# Substitutions in a nanobody designed against a DUF86 domain-containing protein

The target is a DUF86 domain-containing protein from Pseudomonadota.

Target sequence: MDDDILISKAGTIERCCRRARDEYEKDPNTFPDDITRQDAATLNVIRAWEAAIEMGDYVIGNARLGLPQDEREVITLLAEHGWITPTLAEDLKRTGEFCRAEWDHQASPLPALVTIIKRGLDDFTDYSAALVGGVRLIE

Starting nanobody, numbered sequentially along the chain: QLQLVESGGGLVQAGGSLRLSCTASGSTFSMGWFRQGPGKEREFVAVIFVPSGRTYYVDSVKGRFTISRDNAKNTLYLQMNSLKSEDTAVYYCAAATEDDDEFDYWGKGTRVTVSS

In silico complex, binder last:
Amino acid sequence: MDDDILISKAGTIERCCRRARDEYEKDPNTFPDDITRQDAATLNVIRAWEAAIEMGDYVIGNARLGLPQDEREVITLLAEHGWITPTLAEDLKRTGEFCRAEWDHQASPLPALVTIIKRGLDDFTDYSAALVGGVRLIE
Amino acid sequence: QLQLVESGGGLVQAGGSLRLSCTASGSTFSMGWFRQGPGKEREFVAVIFVPSGRTYYVDSVKGRFTISRDNAKNTLYLQMNSLKSEDTAVYYCAAATEDDDEFDYWGKGTRVTVSS
Repeated sequence: MDDDILISKAGTIERCCRRARDEYEKDPNTFPDDITRQDAATLNVIRAWEAAIEMGDYVIGNARLGLPQDEREVITLLAEHGWITPTLAEDLKRTGEFCRAEWDHQASPLPALVTIIKRGLDDFTDYSAALVGGVRLIE
Repeated sequence: QLQLVESGGGLVQAGGSLRLSCTASGSTFSMGWFRQGPGKEREFVAVIFVPSGRTYYVDSVKGRFTISRDNAKNTLYLQMNSLKSEDTAVYYCAAATEDDDEFDYWGKGTRVTVSS
């Protein structure tokens, strides 16, 4: 029952990562000039981040790890309690800073988006695998 | 309407192995196995996301069970090794489509009994 929530969020992460990757890979050479595809990729990265935070909130609440005050603290608490590695946590927080900048209408350079698509999307799926694999069903 | 048909259940001794199969009638985004033991609620066992091939397992089966999929046959497998009596359950194949975040499609189940 509780795993259904985590698996559903893992599915959202998988869909969003695939969609962001597909927008870039359709034609990488034209991606820098295509604002519509950039916006679609950005939206999917933001949605993956939101699903990741929802998964983290669930684990923190279920394991009673504390009361995070913001999204950055969700990731920090998980790392402090050994649910994810410190390296994965730092990489995810960097992606979260990108998502926050886009939400606040601050310019995020295109290289940051391309870096996330090429090297950061696996952080989301590694995160979901760590949280699903670490959560026991109640017997 | 997506249909799922399981097979491969049976009676097996503890420590033994069994392979479950599930054939889907159409395209899926994810496919997985759930199980319901006697007097228990249904629980997650394993899932594979079809586009990425990434797999997820409940902790109690890691290292013993392997989920896989044959894309050409649209068939999901669960290889179950080192079976224990607590693995006794009805095993259900489940699937979600591209437009769905939830497992809305379920097979009728196949029974696995692990004897001591």

All structures are computer models, and all effects on binding are predicted from them rather than measured.

## Trial 1: A96G

A96G removes a methyl group at the base of the binder's CDR3, where alanine makes no stable target contact. The variant ranks better and becomes the parent sequence. Glycine makes none either, but binder F49 and Y56 now meet target I7, and the F44 backbone hydrogen-bonds to target D4. Binder D101 and F103 lose contacts. The benefit is probably indirect, perhaps through a more flexible loop.

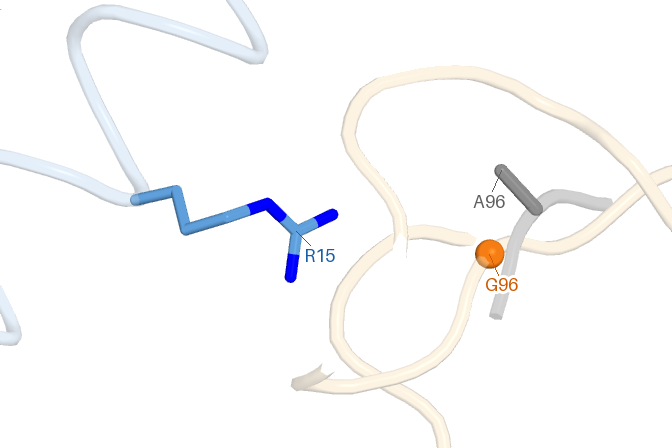
A96G near target R15, with the old side chain gray, the new one orange and target residues blue. Dashes in these pictures mark polar contacts in a single prediction; the text goes by what most predictions agree on, which may be fewer bonds.

## Trial 2: F29D, F49A and Y56L

These substitutions replace three binder aromatics. F29 in CDR1 lies against target E14, R15 and R18, and F49 in CDR2 covers target I7, A10, G11 and E14. Y56, just past CDR2, touches target I7, A129 and V132 and hydrogen-bonds to S128. The variant ranks far worse and cannot be placed reliably on the target. Lost aromatic packing is a likely cause, though no single change can be blamed.

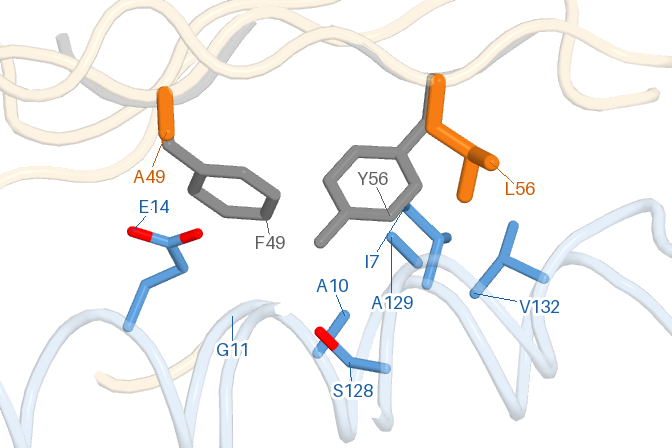
Y56L and F49A overlaid on the parent pose, with target I7, A10, G11, E14, S128, A129 and V132.

## Trial 3: E98D

E98D shortens a CDR3 residue that forms a salt bridge with target R18, makes backbone hydrogen bonds to R15 and R19, and lies near the like-charged D22. The ranking is essentially unchanged, and the parent sequence is retained. Aspartate keeps the links to target R15 and R18, suggesting that the extra length matters little.

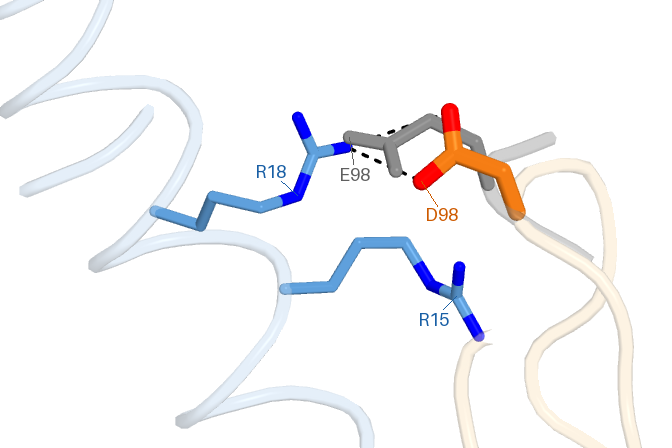
E98D with target R15 and R18.

## Trial 4: S30P

S30P puts proline in CDR1, replacing a serine without lasting target contacts. The substitution is computed to be highly unfavorable, and no dependable pose emerges. Contacts do not explain this; proline may constrain the loop in a way this background cannot accommodate.

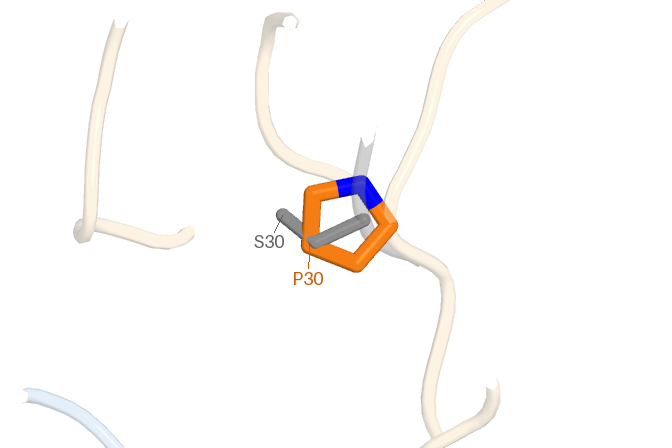
S30P, with no target residue close enough to be drawn.

## Trial 5: S30P, S52G and E98P

S30P is now combined with S52G, at a CDR2 serine that hydrogen-bonds to target E14, and E98P, at the glutamate paired with target R18. This design ranks higher and becomes the parent sequence.

P30 has no stable target contact, G52 grazes target R18, and P98 keeps the backbone bond to target R15. The pose shifts: binder E43 gains a salt bridge to target R136 and binder V50 meets target E14, while binder F29 and F44 lose some packing. The new seating may explain the gain, but this trial does not separate the three substitutions.

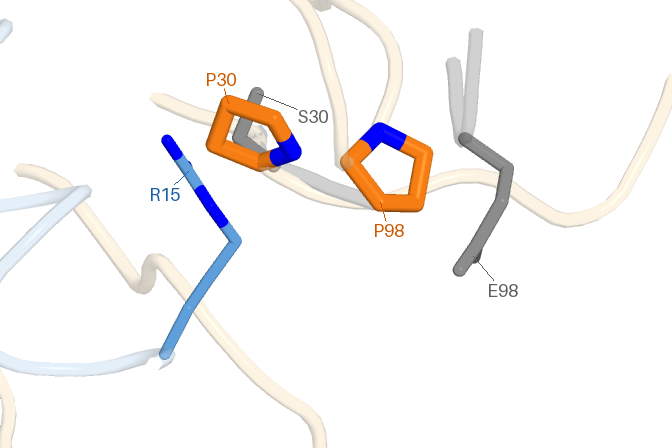
E98P and S30P with target R15, the previous binder overlaid on the new pose.

## Trial 6: F49Y, P51L and D101I

These changes affect the F49 ring beside target G11, the P51 that bonds through its backbone to target R18, and the CDR3 aspartate hydrogen-bonded to target S8. The variant is expected to be a much weaker binder, and its placement is uncertain. Crowding in CDR2 or loss of the polar contact could be responsible.

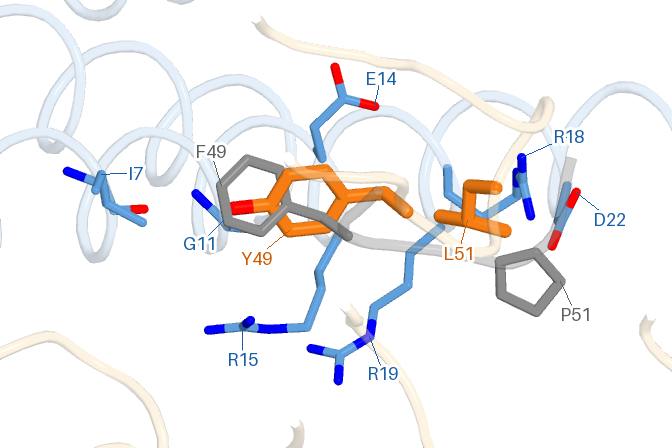
F49Y and P51L overlaid on the parent pose, with target I7, G11, E14, R15, R18, R19 and D22.

## Trial 7: R54D

R54D reverses the charge of a CDR2 arginine that rests on target T125 and A129 and forms a salt bridge with D126. The design ranks lower. Aspartate makes a backbone hydrogen bond to target E14 but brings a like charge close to it, and binder Y56 loses target V132. Exchanging attraction for repulsion probably accounts for the decline.

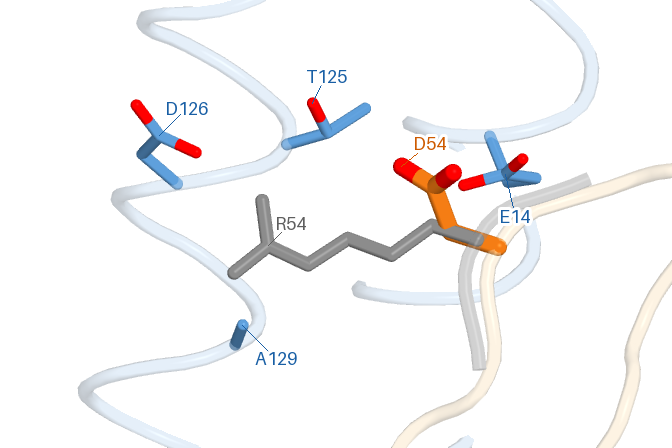
R54D with target E14, T125, D126 and A129.

## Trial 8: F49H

F49H places a smaller, polar ring where phenylalanine covers target I7, A10, G11 and E14. It ranks far lower, with no reliable pose. The small alanine and glycine likely leave a flat, nonpolar patch on the target helix that histidine suits poorly.

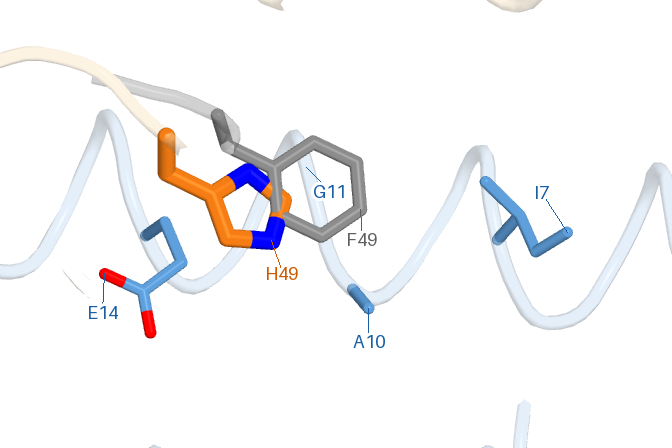
F49H overlaid on the parent pose, with target I7, A10, G11 and E14.

## Trial 9: G52S

G52S restores the original serine where glycine only brushes target R18. The reversion is computed to be strongly unfavorable and leaves the binding mode unresolved. Glycine therefore matters in this background, perhaps by allowing a particular turn or closer approach. As in trial 4, binder P30 fares badly alongside S52.

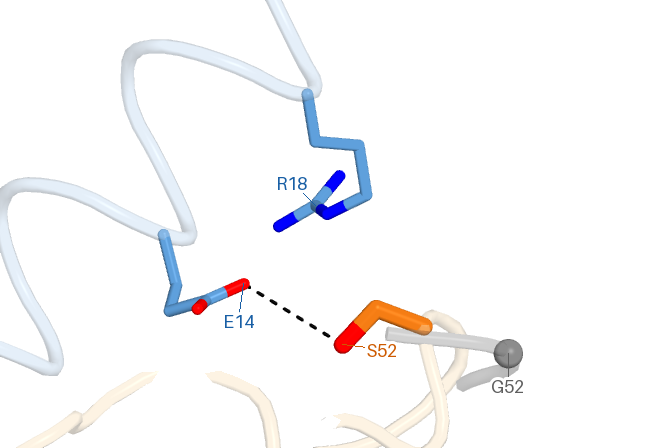
G52S with target E14 and R18.

## Trial 10: G53Y

G53Y adds a large ring at the next CDR2 glycine, which lightly touches target E14 and R18. A much weaker binder is expected, and no trustworthy complex results. The turn may lack room for tyrosine or need glycine's backbone freedom.

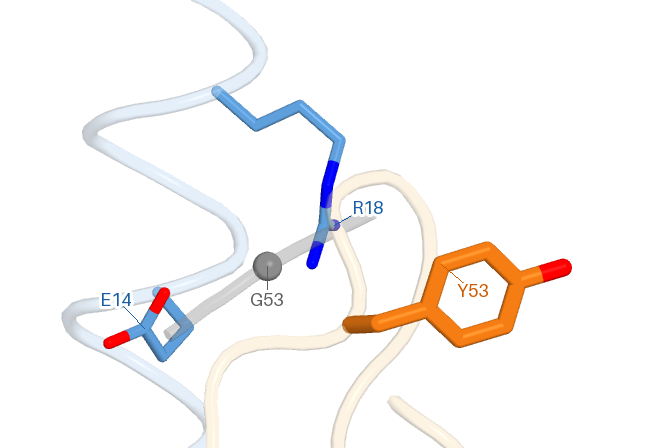
G53Y with target E14 and R18.

## Trial 11: Y56S

Y56S truncates a binder tyrosine that lies across target A10, E14, S128, A129 and V132 and hydrogen-bonds to E14 and S128. The variant ranks far worse and has no well-defined pose. Serine retains a hydroxyl but is presumably too short to bridge these two helical segments.

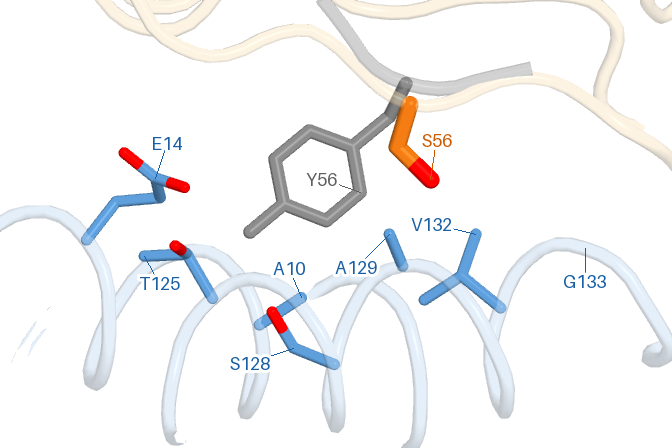
Y56S overlaid on the parent pose, with target A10, E14, T125, S128, A129, V132 and G133.

## Trial 12: F49W

F49W enlarges the binder ring that sits over target I7, A10, G11 and E14. The result ranks much lower. Tryptophan trades target A10 for S8, and binder E43 loses its salt bridge to target R136, although binder R54 and D59 gain contacts. The larger ring seems to disturb the fit across the interface.

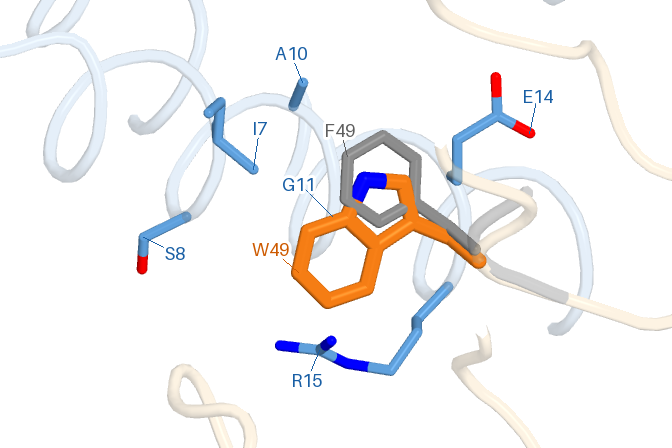
F49W with target I7, S8, A10, G11, E14 and R15.

## Trial 13: Y56L

Y56L, now alone, replaces the tyrosine that links target E14 and S128. It is computed to be very unfavorable. Leucine touches only target A129 and V132 and forms no hydrogen bonds, and new bonds from binder R54 to target T125 do not compensate. Hydrophobicity alone appears insufficient here.

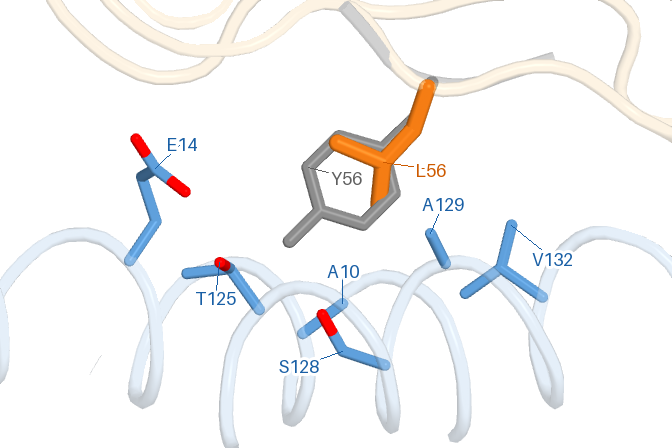
Y56L with target A10, E14, T125, S128, A129 and V132.

## Trial 14: Y56V, P98Y and D100Q

The same tyrosine is replaced along with two CDR3 residues: P98, whose backbone bonds to target R15, and D100, which just reaches that arginine. The combination ranks far worse, and its contacts cannot be assigned with confidence. Given the other substitutions at binder position 56, losing tyrosine is a plausible cause, though it is not isolated here.

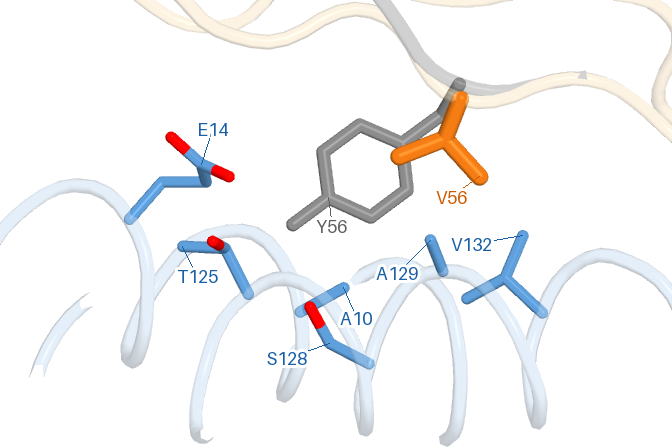
Y56V overlaid on the parent pose, with target A10, E14, T125, S128, A129 and V132.

## Trial 15: P30S, G52K and P98V

This trial replaces binder P30, which lacks stable target contacts, G52 beside target R18, and P98 at target R15. The design is expected to be a weaker binder. S30 remains unengaged, K52 grazes target R21, and the V98 backbone bonds to target R15 and R19. In a shifted pose, binder F29 regains its packing, but E43 loses target R136 and F49 loses target I7. Partly undoing the rearrangement of trial 5 may be the cost.

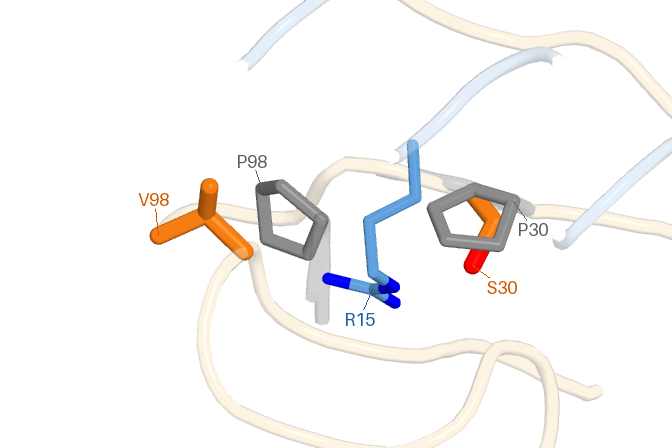
P98V and P30S with target R15, the previous binder overlaid on the new pose.

## Trial 16: P98D

P98D returns an acid to the CDR3 position whose backbone bonds to target R15. The variant ranks about level with the parent sequence, which is kept. Aspartate makes only marginal contact with target R15, suggesting that neither proline nor that bond is essential.

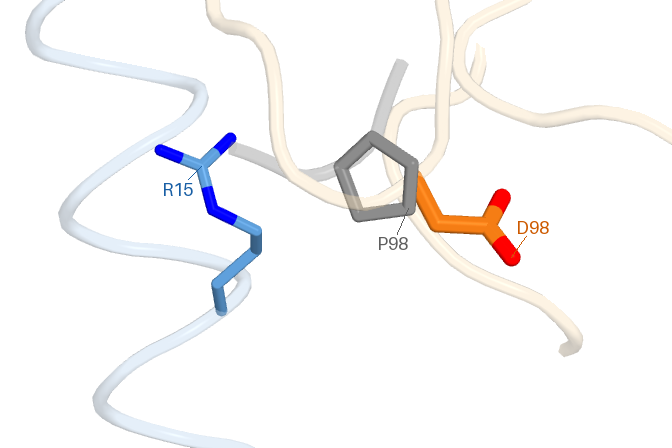
P98D with target R15.

## Trial 17: G52S, P98D and D104A

G52S and P98D, at residues next to target R18 and R15 respectively, are joined by D104A at a CDR3 aspartate with no persistent target contact. The variant ranks much worse and yields no credible pose. G52S is the likeliest cause, since it is similarly unfavorable alone and P98D is neutral, but D104A may contribute.

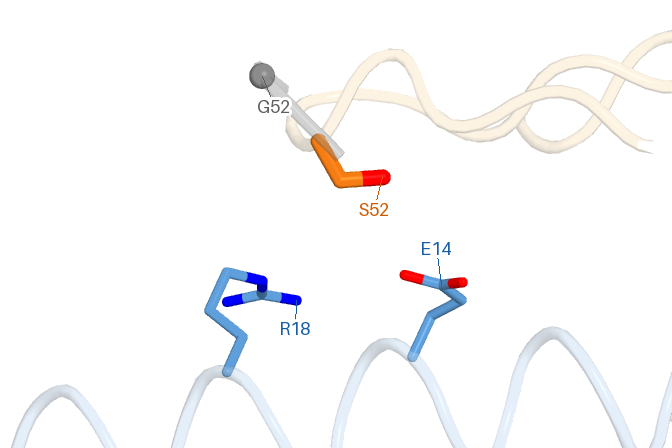
G52S with target E14 and R18.

## The design carrying S30P, S52G, A96G and E98P

The best design comes from trial 5 and ranks far better than the starting nanobody. Its interface is predicted with moderate confidence.

Final sequence: QLQLVESGGGLVQAGGSLRLSCTASGSTFPMGWFRQGPGKEREFVAVIFVPGGRTYYVDSVKGRFTISRDNAKNTLYLQMNSLKSEDTAVYYCAAGTPDDDEFDYWGKGTRVTVSS

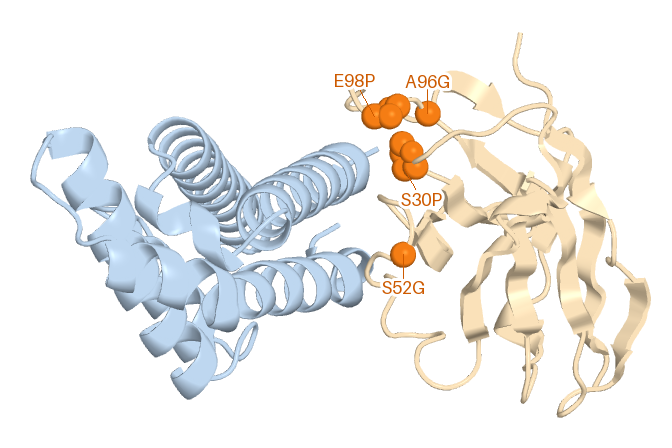
The final complex, with the target pale blue, the binder pale orange and side chains that differ from the start as orange spheres.

The predictions favor an interface built on two binder aromatics: phenylalanine at 49 over target I7, A10 and G11, and tyrosine at 56, packing on target A129 and V132 while hydrogen-bonding to E14 and S128. Around them, binder R54 pairs with target D126 and binder E43 with target R136, although E43 itself is never varied. Glycine is preferred at binder positions 53 and 96, and at 52 when P30 is present, whereas position 98 accepts proline or an acid.

The changes to avoid, by these predictions, are a larger or more polar ring at binder position 49, a smaller nonaromatic residue at 56, a negative charge at 54, and added bulk at the CDR2 glycines.